# Editing a minibinder against a DUF177 domain-containing protein

The target is a DUF177 domain-containing protein from Limisphaerales.

Target sequence: MKPLQVSLERLVREEVRLAGTLTAEELELETRDAMIAVAGPLRYAFQVTRVTNDLLLEGRLEIELDCTCVRCLRPVRHRVLLEDWRCVVPLTGPERVIPEGDVVDLTPYVRDDILLAFPLHPLCEPGCPGLLHSESGRAASTGFQEGWGAPSVWSKLDELNLE

Starting binder: QLLDVVVRFVDPRDGEVYELRIKQAKDGRLYAAAIRIEDGRRVQLFIIRVSREMAERLVRRARRLQRLYEAEQERERQ

Here is the predicted structure of the unmutated complex.
């Protein structure tokens, strides 16, 4: 039985606690981002509870990444930590999980959520000036990355035309 | 389909209402916009370019967050 498989019948009677590690291969964490590499296994500790028509996953996920700063290209170790991680696995409806017999594999749900926690543009530090701006360090130290998650691009949706 | 998808959800950790929007620009690029609803006002948190795969993951996550909120409300009633 795979590490993140659980019995639905067991979950009717009791909650299940899962803890351990998963390799990038077991999670199928193949990213297409050259700036991010998985540096070690995913560490997980969470419980699974059945609530009416759903499974609730509650706990902690953690993984280390070896990143390359997109501005200055320096290596940086980034720790992804979902300390209050909660996830629902539907048992009914159009998005319901499809069990194999009595067993549900939770791996896809853990994989999706950890990948969503990866940095979109890894930086060695929040205000990295980049290689070409070292002479203007004061301005670069206060600047935000334009176009990518920086606070200065937070505008009302109605003011942004995505057509 | 991902085009012009709007998903509204409540994050159970802070109880705030959020809206995820996936839009495609005329040149084919995909964008995800996150909005928080505060006192009936829409506050845009960010907008970023996303791959198709990331857009699909974001939509699944947003839908699961709303379902998580509903499941936790049901658990509290029991």
């Amino acid at each position: 039985m795979k590490p993140l498989q659980v019995s639905l019948e067991r979950l009717v009677r009791e909650e299940v606690r899962l803890a351990g590690t998963l390799t990038a291969e077991e999670l199928e964490l193949e990213t297409r981002d050259a700036m991010i590499a998985v540096a070690g296994p995913l560490r997980y500790a969470f419980q699974v509870t059945r609530v009416t028509n759903d499974l609730l996953l509650e706990g902690r996920l953690e993984i280390e990444l070896d990143c390359t700063c997109v501005r200055c290209l320096r290596p940086v170790r980034h720790r992804v930590l979902l300390e209050d991680w909660r996830c629902v696995v539907p048992l009914t409806g159009p998005e319901r999980v499809i069990p194999e017999g009595d067993v549900v594999d939770l791996t896809p749900y853990v994989r999706d959520d950890i990948l969503l926690a990866f940095p979109l543009h890894p930086l060695c530090e929040p205000g990295c000036p980049g290689l070409l701006h070292s002479e203007s360090g004061r301005a670069a130290s206060t600047g935000f990355q334009e176009g990518w998650g920086a606070p200065s691009v937070w505008s009302k949706l109605d003011e942004l035309n995505l057509e | 389909q991902l085009l012009d998808v709007v998903v509204r959800f409540v994050d159970p950790r802070d109880g705030e209402v959020y809206e995820l929007r996936i839009k495609q620009a005329k040149d084919g690029r995909l964008y995800a916009a996150a909005i928080r609803i505060e006192d009936g006002r829409r506050v845009q948190l960010f907008i970023i370019r996303v791959s198709r795969e990331m857009a699909e993951r974001l939509v699944r996550r947003a839908r699961r967050l709303q379902r998580l909120y509903e499941a936790e409300q049901e658990r509290e009633r029991q």

All structures and binding outcomes here are computed predictions, not measurements.

## The binder's helix at positions 61, 64 and 68

Does R61K make the binder stick better to the target?

Prediction: yes, binding improves. In the binder's helix, R61 forms a salt bridge with the target's D113 and rests against its L116. Lysine keeps both interactions and also packs against D113, so this slimmer positive side chain may fit the site more closely. The variant becomes the parent sequence, on which further edits are made.

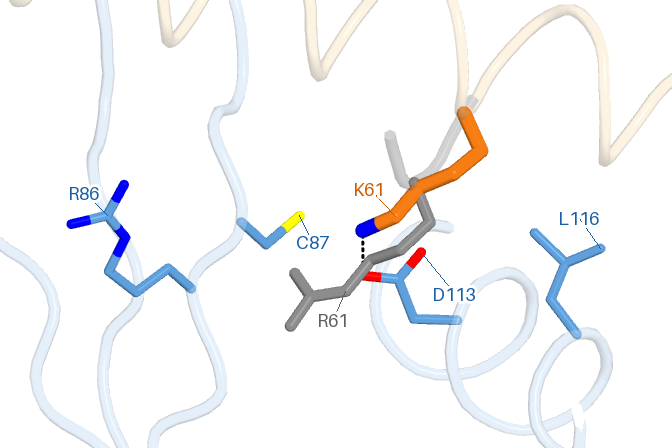
R61K near the target's R86, C87, D113 and L116, with the old side chain gray, the new one orange and target residues blue. Here and below, any dashes link polar atoms that lie close in one sampled model; the description keeps to bonds found in a majority of the models.

Compared with the parent sequence, does L68R bind better?

Prediction: no, binding declines sharply. The binder's L68 lies against R86 and V88 on a target strand, whereas the arginine variant has no reliable placement on the target. A compact hydrophobic side chain probably suits this spot, and arginine would bring its charge close to that of R86. L68 stays.

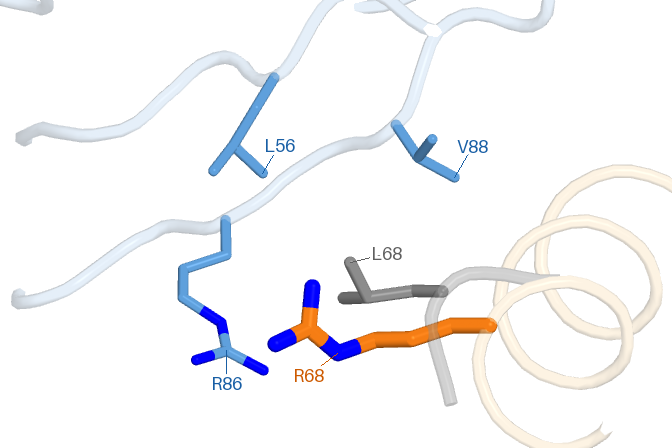
L68R laid onto the earlier design's pose, with the target's L56, R86 and V88.

Is R64D harmful or helpful to the complex?

Prediction: very harmful. The binder's R64 packs against the target's V88 and Y109 and forms a salt bridge with D112. With aspartate, no dependable complex emerges. The likely reason is that it loses arginine's reach and puts a negative charge near an acidic surface. R64 stays.

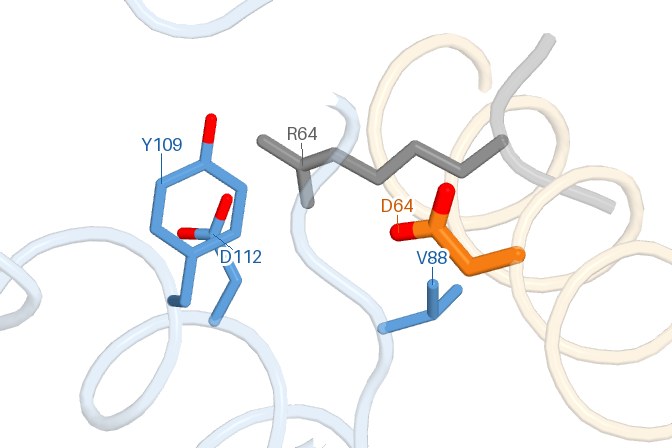
R64D with the target's V88, Y109 and D112.

## The binder's loop, strands and helix

What verdict describes the effect of D14Y on binding?

Prediction: decline. Neither aspartate nor tyrosine at this binder loop position makes lasting contact with the target. Yet the pose shifts, the binder's R64 loses its salt bridge to the target's D112, and the binder's R57 approaches the like-charged target residue R111. The effect seems indirect, and the edit is dropped.

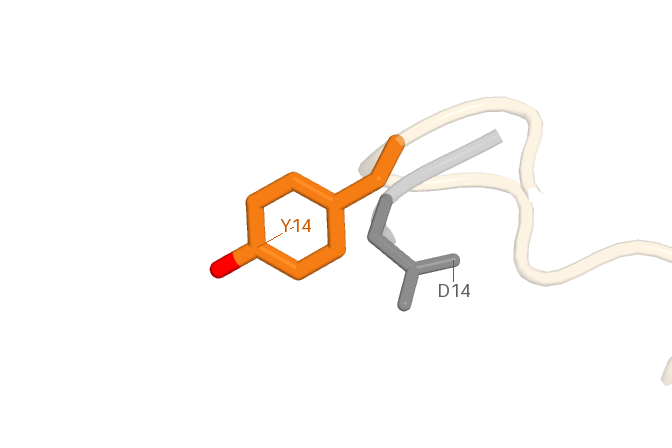
D14Y with the old binder laid onto the new pose and no target residue close enough to draw.

If the parent sequence acquires M54N and R60Y, which way does binding move?

Prediction: steeply downward. In the binder's helix, M54 only grazes the target's L116 and L120, while R60 pairs with the target's D112. The variant's position on the target is uncertain. Asparagine may be too short and polar for the leucines, and tyrosine cannot form the salt bridge, but their effects cannot be separated. Neither is kept.

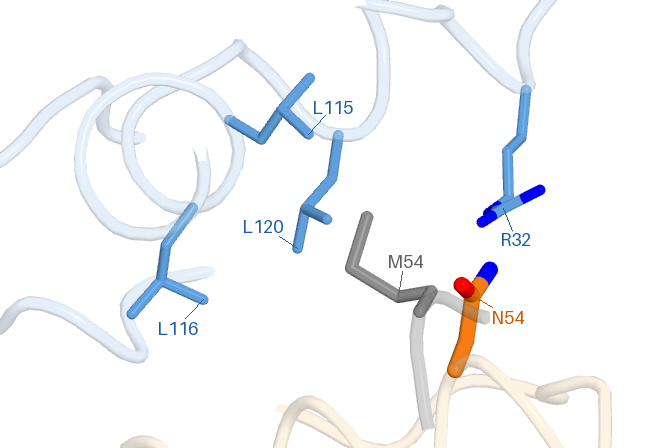
M54N with the target's R32, L115, L116 and L120.

Do F46A and R64Q together make the binder stick better?

Prediction: no, binding gets worse. Glutamine at binder position 64 touches the target's C87 in place of V88, Y109 and D112. On the binder's fourth strand, F46 has no steady contact, but A46 meets the target's L157.

As the pose shifts, the binder's A34 and I48 reach the target's L157 and L160, respectively. However, the binder's R67 loses its hydrogen bonds to the target's N53 and T92, and R57 again nears the target's R111. The new packing apparently fails to repay the lost polar contacts. Both edits are dropped.

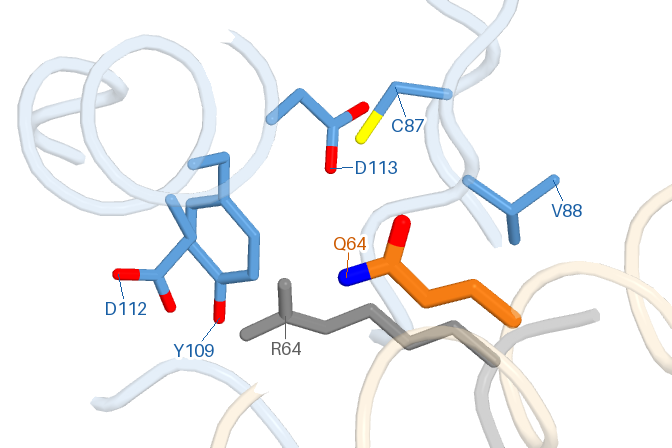
R64Q with the target's C87, V88, Y109, D112 and D113.

Does the variant carrying L45M and L68E improve on the parent sequence?

Prediction: no, binding falls greatly. The binder's L45, on the fourth strand, has no persistent target contact, while L68 packs against the target's R86 and V88. The variant finds no convincing pose. Glutamate might seem a good partner for R86, but it sacrifices hydrophobic packing against V88. That is a plausible cause, though L45M may contribute, and neither edit is kept.

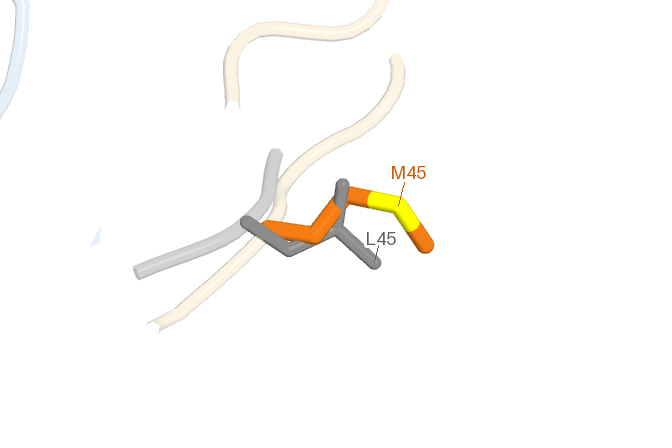
L45M laid onto the earlier design's pose, with no target residue close enough to draw.

Does F9V help or harm the complex?

Prediction: it harms it. Position 9, on the binder's first strand, makes no steady target contact with either residue. As with D14Y, the pose moves, R64 loses the target's D112, and R57 nears the target's R111. The smaller side chain might alter the binder's own packing, but the contacts do not reveal why the pose changes. F9 stays.

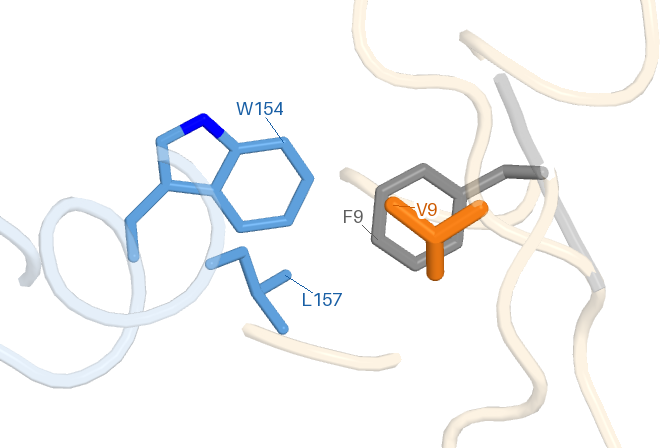
F9V with the target's W154 and L157.

## Facing the target's R86, V88 and Y109

What does L68F do to binding?

Prediction: decline, and a large one. Phenylalanine is hydrophobic, like the binder leucine that packs against the target's R86 and V88, yet the variant cannot be placed with confidence. Together with the charged replacements, this suggests that the site needs leucine's size and shape as well as its nonpolar character. L68 stays.

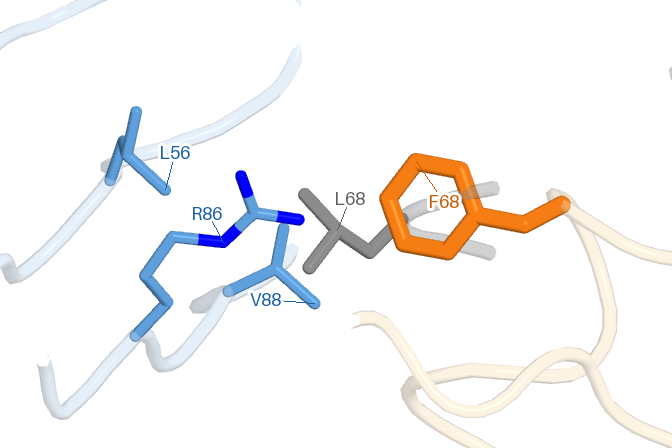
L68F laid onto the earlier design's pose, with the target's L56, R86 and V88.

Which way does binding go if the parent sequence gains R64V?

Prediction: far downward. Arginine here lies along the target's V88 and Y109 and ends in a salt bridge to D112. The valine variant yields no trustworthy pose. Valine is short, uncharged and less suited to a helix, so it probably cannot fill arginine's role. The edit is dropped.

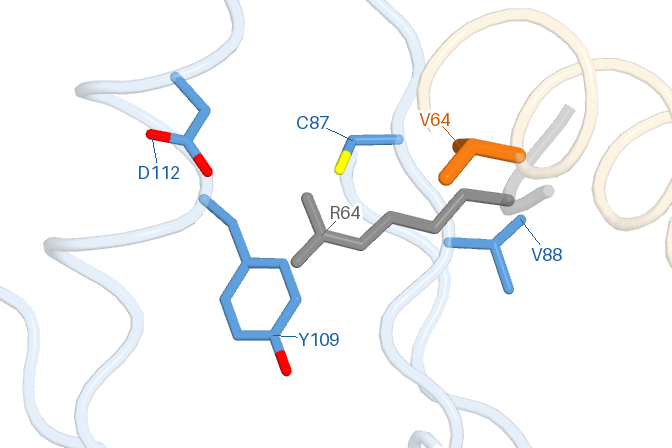
R64V with the target's C87, V88, Y109 and D112.

Does the binder hold the target better with F46Y and R64F?

Prediction: no, it holds far less well. The binder's F46 has no regular target partner to lose, but R64 has V88, Y109 and D112. The variant's binding mode is unresolved. A phenylalanine at 64 could in principle pack against Y109 but cannot pair with D112. This fits the other losses at that position, although F46Y is not tested alone. Neither edit is kept.

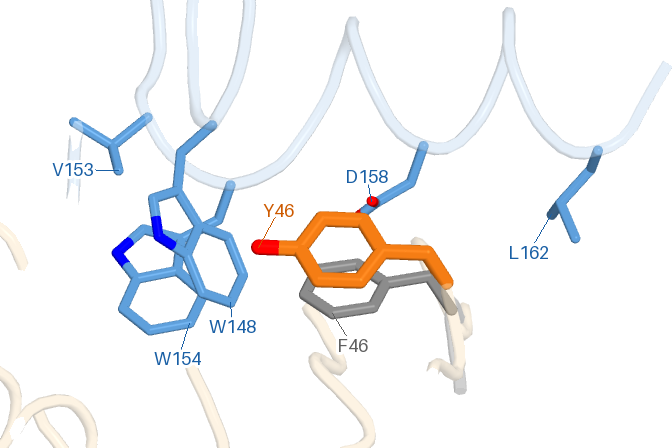
F46Y laid onto the earlier design's pose, with the target's W148, V153, W154, D158 and L162.

Relative to the parent sequence, is binding improved by D11N and E72M?

Prediction: yes, greatly. Position 11, on the binder's first strand, has no steady target contact before or after. In the helix, E72 gives up a salt bridge with the target's R86, and M72 packs against that residue instead. The pose shifts, and the binder's R75 gains packing against the target's L56.

Methionine may suit the nonpolar stem of R86, and both edits remove negative charge from a binder that faces several acidic residues. Neither can be credited alone. This variant becomes the parent sequence.

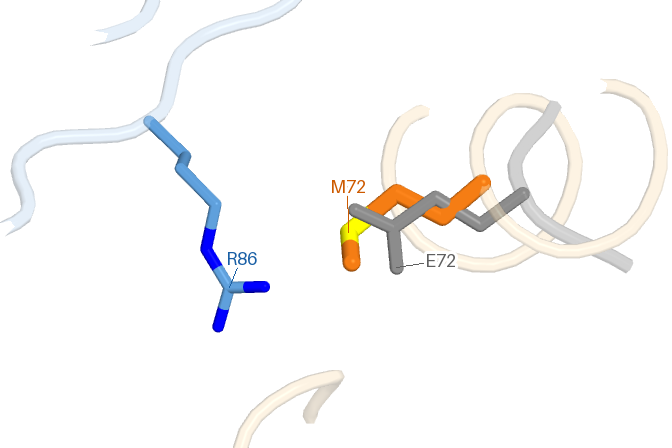
E72M with the target's R86, the old binder laid onto the new pose.

Is the combination of L45A and R64E helpful or harmful?

Prediction: strongly harmful. The binder's L45 now brushes the target's K156, L157 and D158, while R64 still engages V88, Y109 and D112. No credible pose is found for the variant. Glutamate would probably repel D112, echoing R64D, though the share due to L45A is unknown. Both edits are dropped.

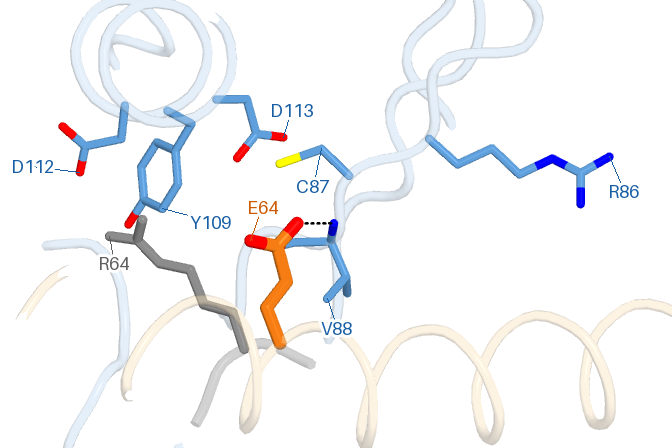
R64E with the target's R86, C87, V88, Y109, D112 and D113.

## Around the target's L116 and C-terminal tail

What verdict sums up the binding effect of I47V with R60V?

Prediction: none, or close to it. On the binder's fourth strand, I47 packs against the target's L162, whereas V47 only skims L157 and L160. In the helix, V60 loses arginine's salt bridge to the target's D112. The pose shifts, with the binder's R57 no longer packing against the target's D112 and L115, and the binder's L58 leaving the target's W154.

The contacts do not explain why these losses cost so little, but R60 appears more dispensable than R64. The parent sequence is unchanged.

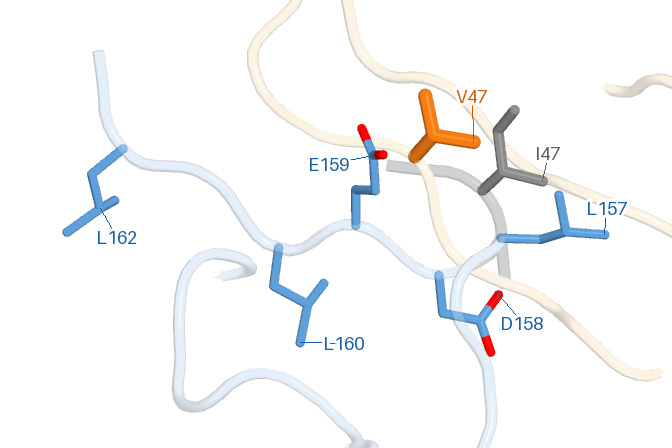
I47V with the target's L157, D158, E159, L160 and L162.

Where does binding move if the parent sequence takes on I47E and M54R?

Prediction: upward. The binder's E47 gives up isoleucine's packing against the target's L162 and makes only glancing contact with Q145. In the binder's helix, M54 scarcely reaches the target's L116, but in the shifted pose R54 packs against L116 and L120 and hydrogen-bonds to the backbone of L115 and L116.

Arginine's long stem can cover leucines while its tip donates hydrogen bonds to backbone carbonyls. This makes M54R a plausible source of the gain, although no variant isolates it. Both edits are kept.

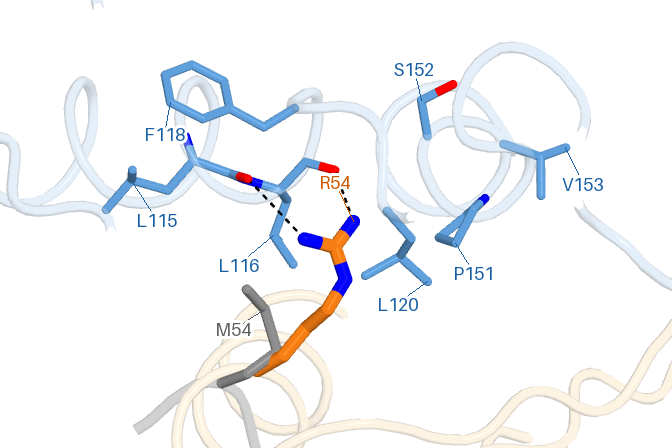
M54R with the target's L115, L116, F118, L120, P151, S152 and V153.

## The whole interface

The best design carries D11N, I47E, M54R, R61K and E72M. It has a confidently modelled interface and is predicted to bind far better than the starting binder.

Final sequence: QLLDVVVRFVNPRDGEVYELRIKQAKDGRLYAAAIRIEDGRRVQLFEIRVSRERAERLVRKARRLQRLYEAMQERERQ

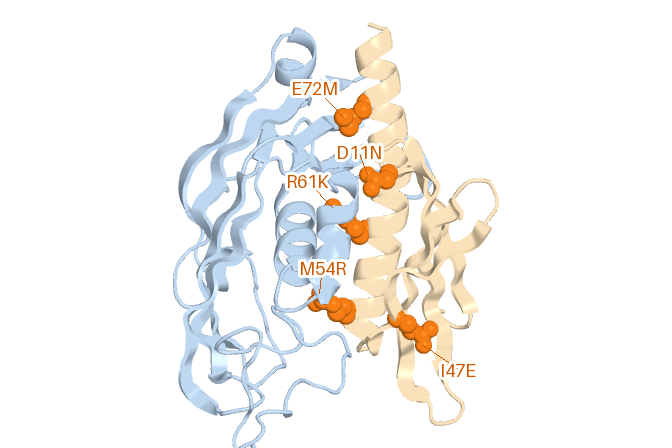
The final complex, with the target pale blue, the binder pale orange and side chains that differ from the start as orange spheres.

The predictions favor a binder helix that presents long, positive side chains to the target's acidic D112 and D113 while covering neighboring nonpolar residues. Binder position 64 prefers arginine, which spans the target's V88, Y109 and D112; every variant replacing it fares worse. Lysine is favored at 61, and arginine at 54 is modelled to suit the target's L115, L116 and L120. The binder's R57 and R67, never edited, add salt bridges to the target's D112 and D54, respectively, while R60 seems less essential.

Beside the target's R86 and V88, the predictions favor leucine at binder position 68. Methionine at 72, paired with asparagine at 11, is preferred to the original acidic residues. The changes to avoid are acidic or neutral replacements at 64 and charged or aromatic ones at 68. The binder's F9 and D14 also merit caution, since editing them weakens predicted binding even though they make no steady contact with the target.